The target is an ACT domain-containing protein from Lactococcus, possibly one domain of it: MAKVKTPLDELIIESGLRMKVVASRFGLSRSGFYKKRQSPKNLTADEMTKIANIINVDETVVFEAVLKTKVS

The starting binder is a 120-residue nanobody: QVQLQESGGGLVQAGGSLRLSCAASGSSSPALRTDWDRQAPGKQRELVATIYITDTTEYADSVKGRFTISRDNAKNTVYLQMNSLKPEDTAVYYCNAVGIDSNGRLRTYWGQGTQVTVSS

The site is largely helical. It offers nonpolar side chains at the target's A45, M48, F63 and L67, polar and charged ones at T60, E64 and K68, and a loop at L43 and T44. The nanobody meets it with all three CDR loops, and its residues are numbered sequentially rather than by an antibody scheme. All structures and outcomes here are computed, not measured. Each mutant is compared with the reference, the best design so far.

The first mutant is T54→R + I100→F. In CDR2, T54 touches the target's T60 and hydrogen-bonds to E64, while in CDR3, I100 touches only A45. The pair is predicted to boost binding and becomes the reference. R54 hydrogen-bonds to the target's T60, reaches V61 and keeps a backbone-mediated bond with E64. F100 extends to M48 and F63, probably covering more nonpolar surface. Either change could be responsible.

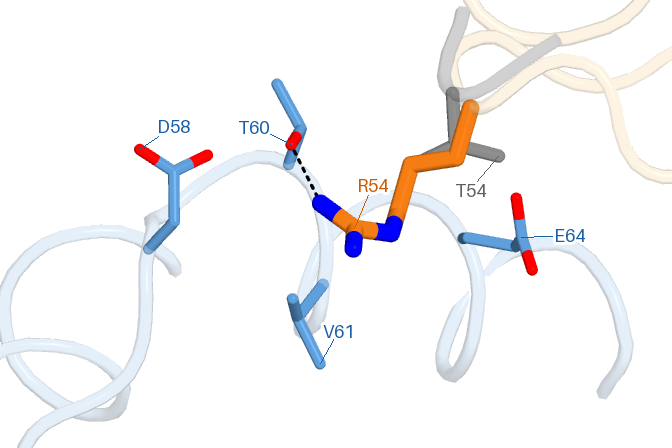
T54→R beside the target's D58, T60, V61 and E64, with the old side chain gray, the new one orange and target residues blue. Dashes in these pictures mark polar contacts in a single prediction; a bond that most other predictions lack is treated as absent in the text.

Next comes L32→F + G104→W. CDR1's L32 rests against the target's F63 and L67, and CDR3's G104 forms a backbone-to-backbone hydrogen bond with A45. This mutant comes out far behind in the prediction. No reliable pose emerges, so crowding by the larger rings is only a guess.

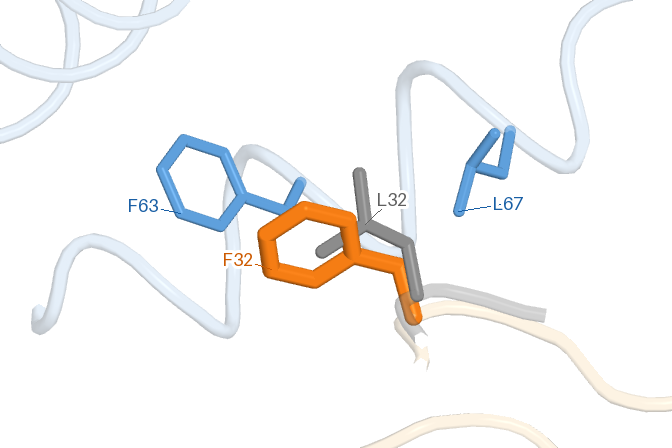
L32→F with the target's F63 and L67.

F100→L + G104→V alters the ring lying on the target's A45, M48 and F63, and the glycine bonded to A45. The predicted loss is large. V104 keeps the backbone bond, but L100 touches only A45, and the binder's L106 leaves the target's P40. Leucine may be too small to span the patch.

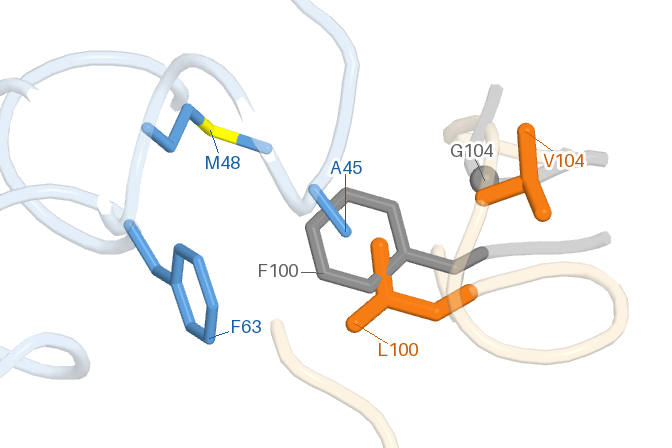
F100→L and G104→V with the target's A45, M48 and F63.

In R33→K + L106→Q, the CDR1 arginine touches the target's L67 and bonds to its backbone, while the CDR3 leucine contacts P40, M48 and L67. The modelled interface improves, making this the reference. K33 still touches L67, without the bond. Q106 lies against K41 and M48 and hydrogen-bonds to the backbone of P40 and L43, which may offset that loss and the lapse of R54's backbone-mediated bond with E64.

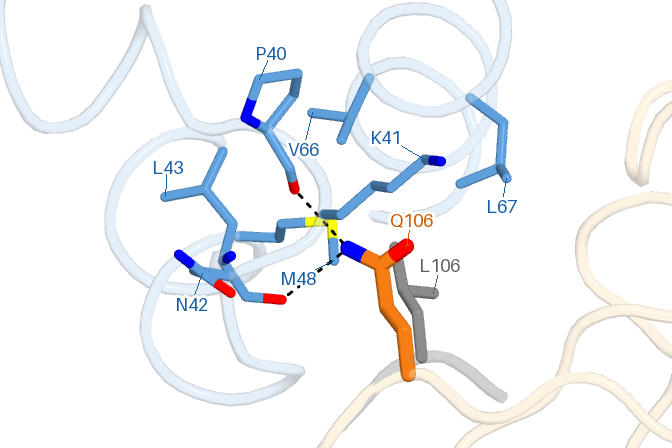
L106→Q among the target's P40, K41, N42, L43, M48, V66 and L67.

R54→T + F100→I restores two starting residues, replacing the arginine on the target's T60, V61 and E64 and the ring on A45, M48 and F63. It is expected to be a weaker binder. T54 bonds to E64 but misses V61, and I100 retreats to A45. A salt bridge from the binder's E58 to the target's K68 apparently does not make up for the reduced packing.

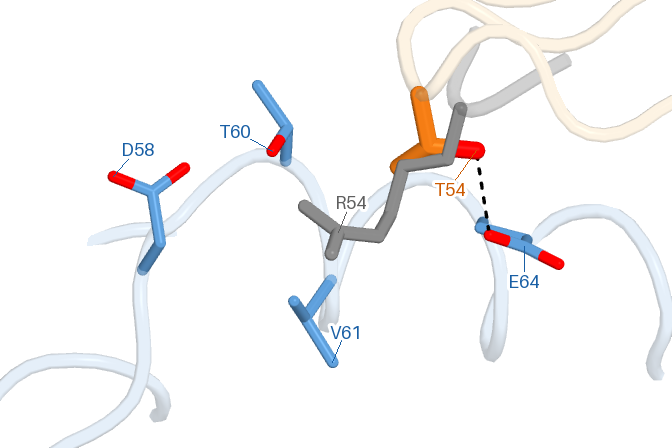
R54→T near the target's D58, T60, V61 and E64.

I53→T + T56→L stays within CDR2, where I53 contacts the target's T60 and F63, and T56 hydrogen-bonds to E64 and K68. The modelled interface deteriorates sharply. T53 only grazes T60, L56 touches E64 and K68 without bonding, and R54 loses its bond to T60. The swap probably puts polarity where packing is useful and removes a hydroxyl that suits charged neighbors.

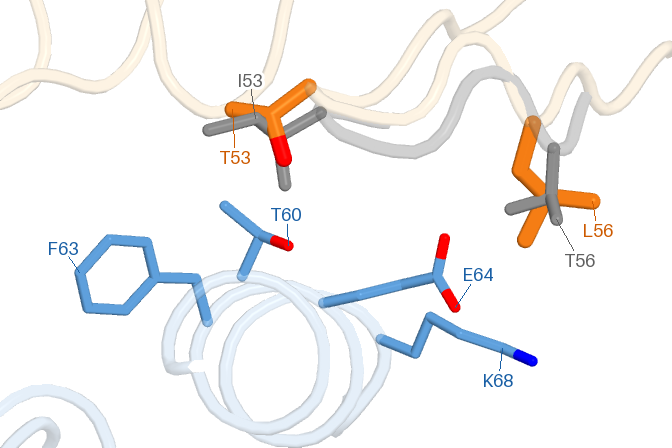
T56→L and I53→T with the target's T60, F63, E64 and K68.

L32→F + F100→V changes two residues that share the target's F63, with L32 also on L67 and F100 on A45 and M48. This is predicted to diminish binding greatly. F32 adds M48 to its contacts, but V100 hardly reaches even A45. A ring at 32 seems no substitute for one at 100.

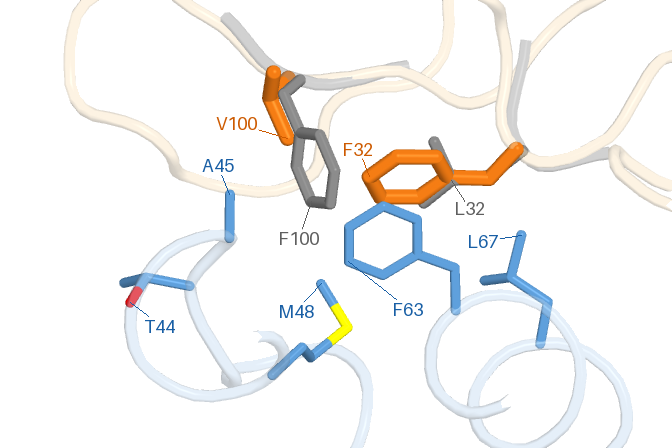
L32→F and F100→V with the target's T44, A45, M48, F63 and L67.

F100→I + Q106→L replaces the same ring, along with the glutamine bonded to the target's P40 and L43 backbone. The result is a predicted loss. I100 touches A45 and F63 but not M48, and L106 stays on K41 and M48 without hydrogen bonds. The binder's I53 also leaves F63. Thinner packing, the missing bonds or both could explain it.

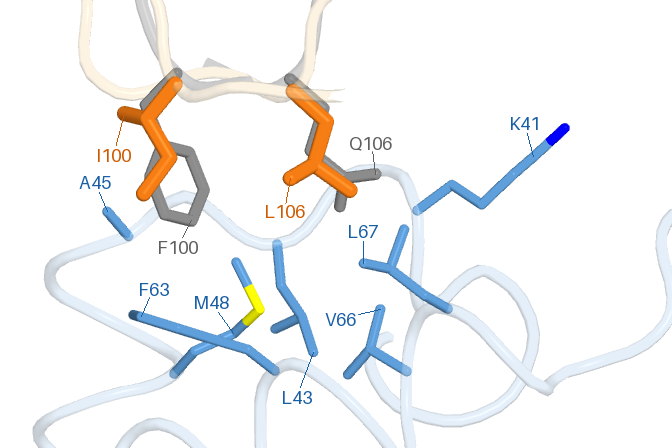
Q106→L and F100→I with the target's K41, L43, A45, M48, F63, V66 and L67.

With R54→S + F100→M, the residues in question are again those covering the target's T60, V61 and E64, and its A45, M48 and F63. The mutant falls far behind in the prediction and has no dependable pose. A short serine and a flexible methionine plausibly weaken both ends of the interface at once.

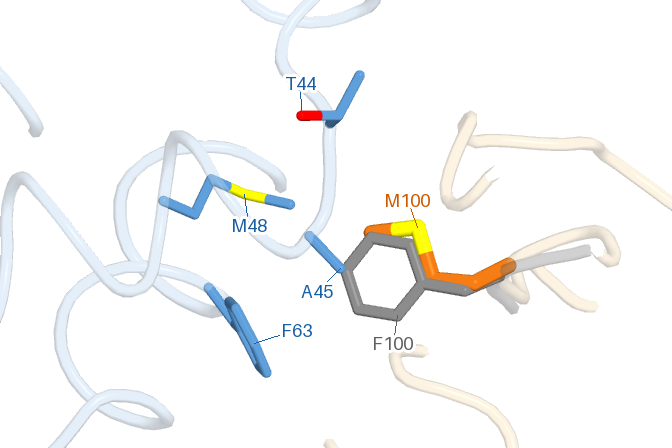
F100→M with the target's T44, A45, M48 and F63.

Y52→R + R105→L involves a CDR2 tyrosine lying across the target's E64, L67 and K68, and a CDR3 arginine that just brushes T44. A much weaker binder is expected. The mutant's position on the target is uncertain, so contacts cannot say why, though an arginine near K68 could be repelled.

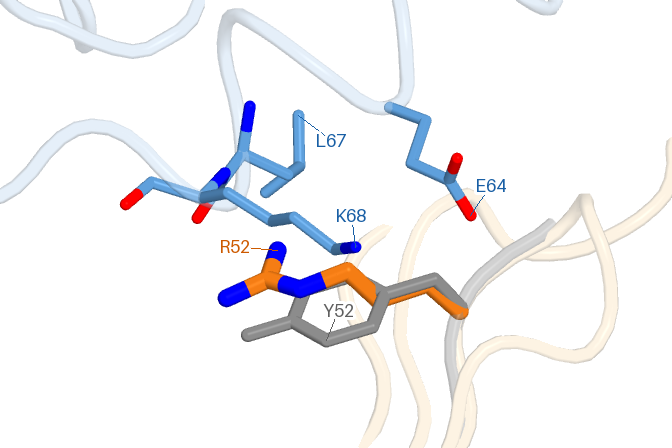
Y52→R, laid onto the earlier design's pose, with the target's E64, L67 and K68.

K33→L + V98→E alters residues in CDR1 and CDR3 that both touch the target's L67. A large predicted loss follows. Both replacements still touch L67, but the binder's Y52 no longer does, and I53 slips off F63. Placing a carboxylate against leucine is a likely cost, although the effect of L33 cannot be separated from it.

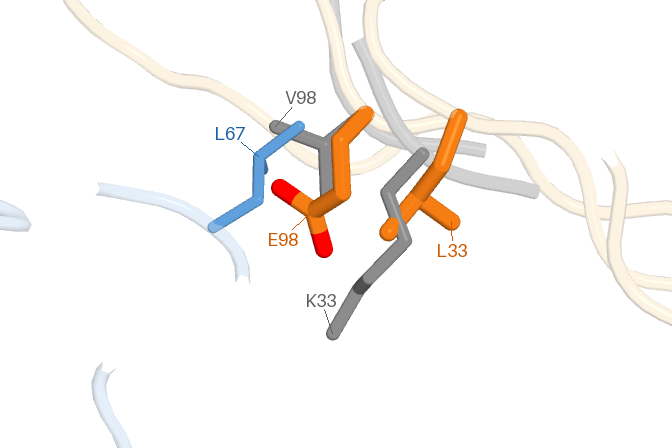
V98→E and K33→L beside the target's L67.

In Y52→L + I53→L, the tyrosine spans the target's E64, L67 and K68, and the isoleucine contacts T60 and F63. The modelled interface deteriorates badly. L52 loses L67 and L53 loses F63. Both new residues are hydrophobic, which suggests that reach and shape matter in getting to these nonpolar partners.

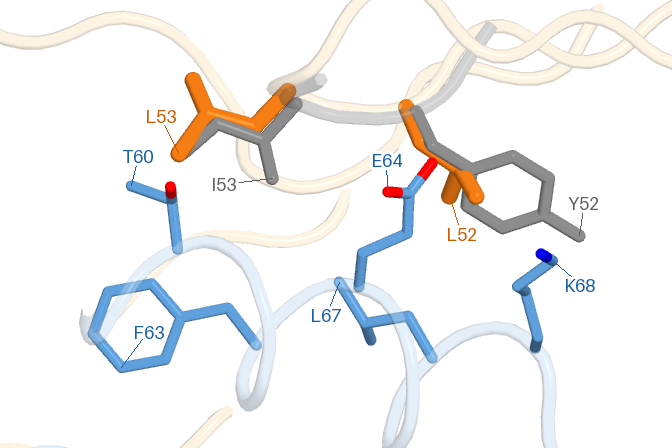
Y52→L and I53→L with the target's T60, F63, E64, L67 and K68.

G99→W + Q106→L pairs a CDR3 glycine that has no lasting target contact with the glutamine bonded to the target's P40 and L43 backbone. This mutant comes out ahead in the prediction and becomes the reference. L106 touches K41, M48 and L67, and the binder's R105 gains a bond to the backbone of N42. W99 makes no consistent contact either, so any contribution is probably indirect, perhaps through shaping the loop. Since Q106→L lost alongside I100, its value may depend on its neighbors.

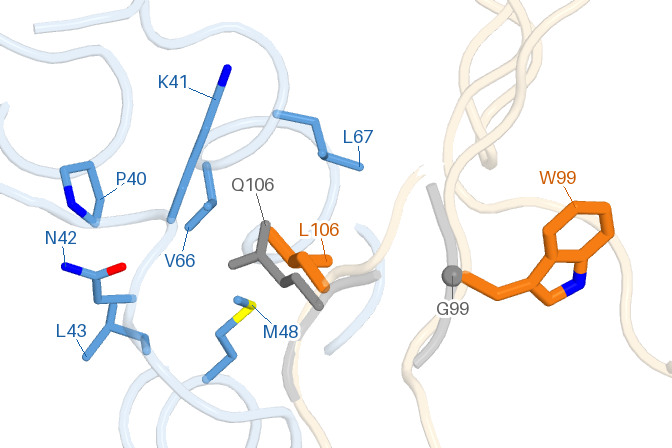
Q106→L and G99→W with the target's P40, K41, N42, L43, M48, V66 and L67.

R54→T + F100→I now appears in this background, where R54 bonds to the target's T60 and E64 and touches V61, and F100 covers A45, M48 and F63. It is predicted to diminish binding steeply. T54 bonds to E64 but gives up V61 and the T60 bond, while I100 misses M48. The longer reach of the replaced pair again seems to matter.

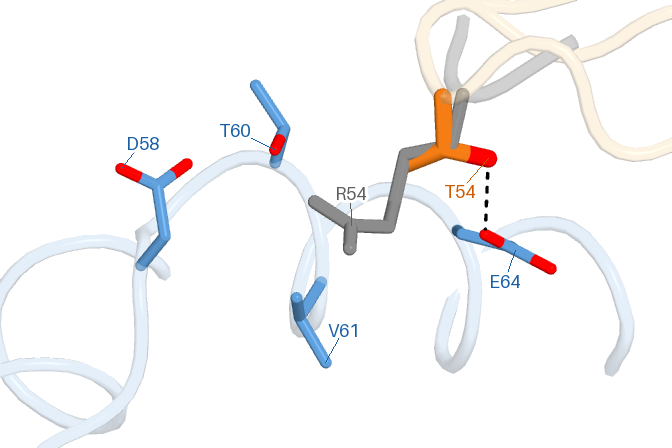
R54→T with the target's D58, T60, V61 and E64.

Y52→V + G104→Y exchanges the tyrosine on the target's E64, L67 and K68 and the glycine bonded to A45. It lands far behind in the prediction. V52 loses K68, while Y104 preserves the backbone bond. Reduced coverage at 52 or strain from bulk at 104 may be the cause.

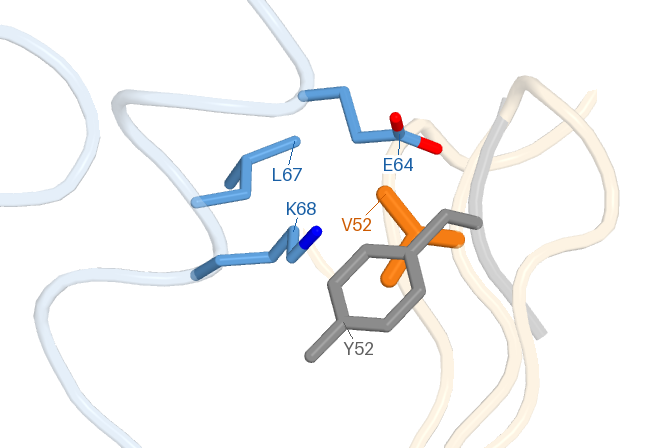
Y52→V with the target's E64, L67 and K68.

T56→K + G104→A alters the threonine hydrogen-bonded to the target's E64 and, again, the glycine bonded to A45. The mutant is expected to bind more weakly. A104 keeps its backbone bond, but K56 leaves E64 and sits against the target's K68, where like charges probably repel.

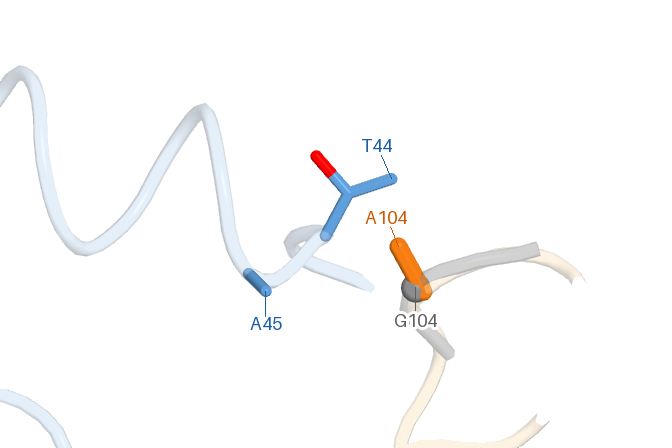
G104→A with the target's T44 and A45.

The best design overall carries R33→K + T54→R + G99→W + I100→F, with position 106 back at leucine. It comes out far ahead of the start in the prediction, and its interface is modelled with confidence: QVQLQESGGGLVQAGGSLRLSCAASGSSSPALKTDWDRQAPGKQRELVATIYIRDTTEYADSVKGRFTISRDNAKNTVYLQMNSLKPEDTAVYYCNAVWFDSNGRLRTYWGQGTQVTVSS

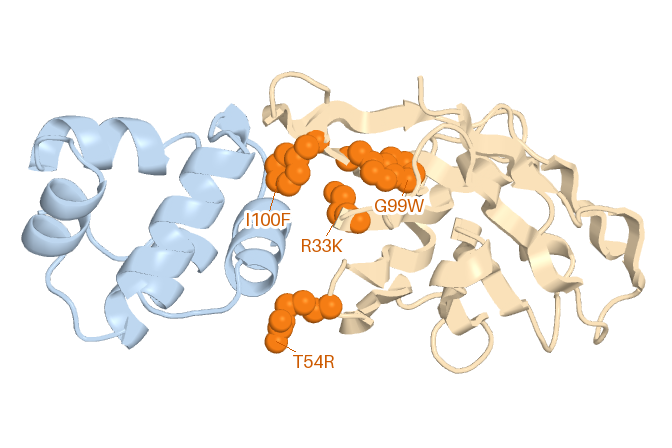
The final complex, with the target pale blue, the binder pale orange and side chains that differ from the start as orange spheres.

For this target, the predictions favor broad nonpolar coverage with well-placed polar contacts beside it, though the changes all come in pairs and individual roles remain inferences. The binder's position 100 appears to want an aromatic ring spanning the target's A45, M48 and F63, supported by leucine at 32 on F63 and L67. In CDR2, the favored residues are tyrosine at 52 across the target's E64, L67 and K68, isoleucine at 53 against T60, a long arginine at 54 reaching T60, V61 and E64, and threonine at 56 bonding to E64.

In CDR3, glycine is the safest choice at 104, where the backbone bonds to the target's A45. Position 106 accepts glutamine or leucine against M48, and the best design pairs leucine there with tryptophan at 99 and lysine at 33. The predictions argue against smaller or non-aromatic residues at 100, replacing the tyrosine at 52, a ring at 32, an acid at 98 beside the target's L67, and added positive charge next to its K68.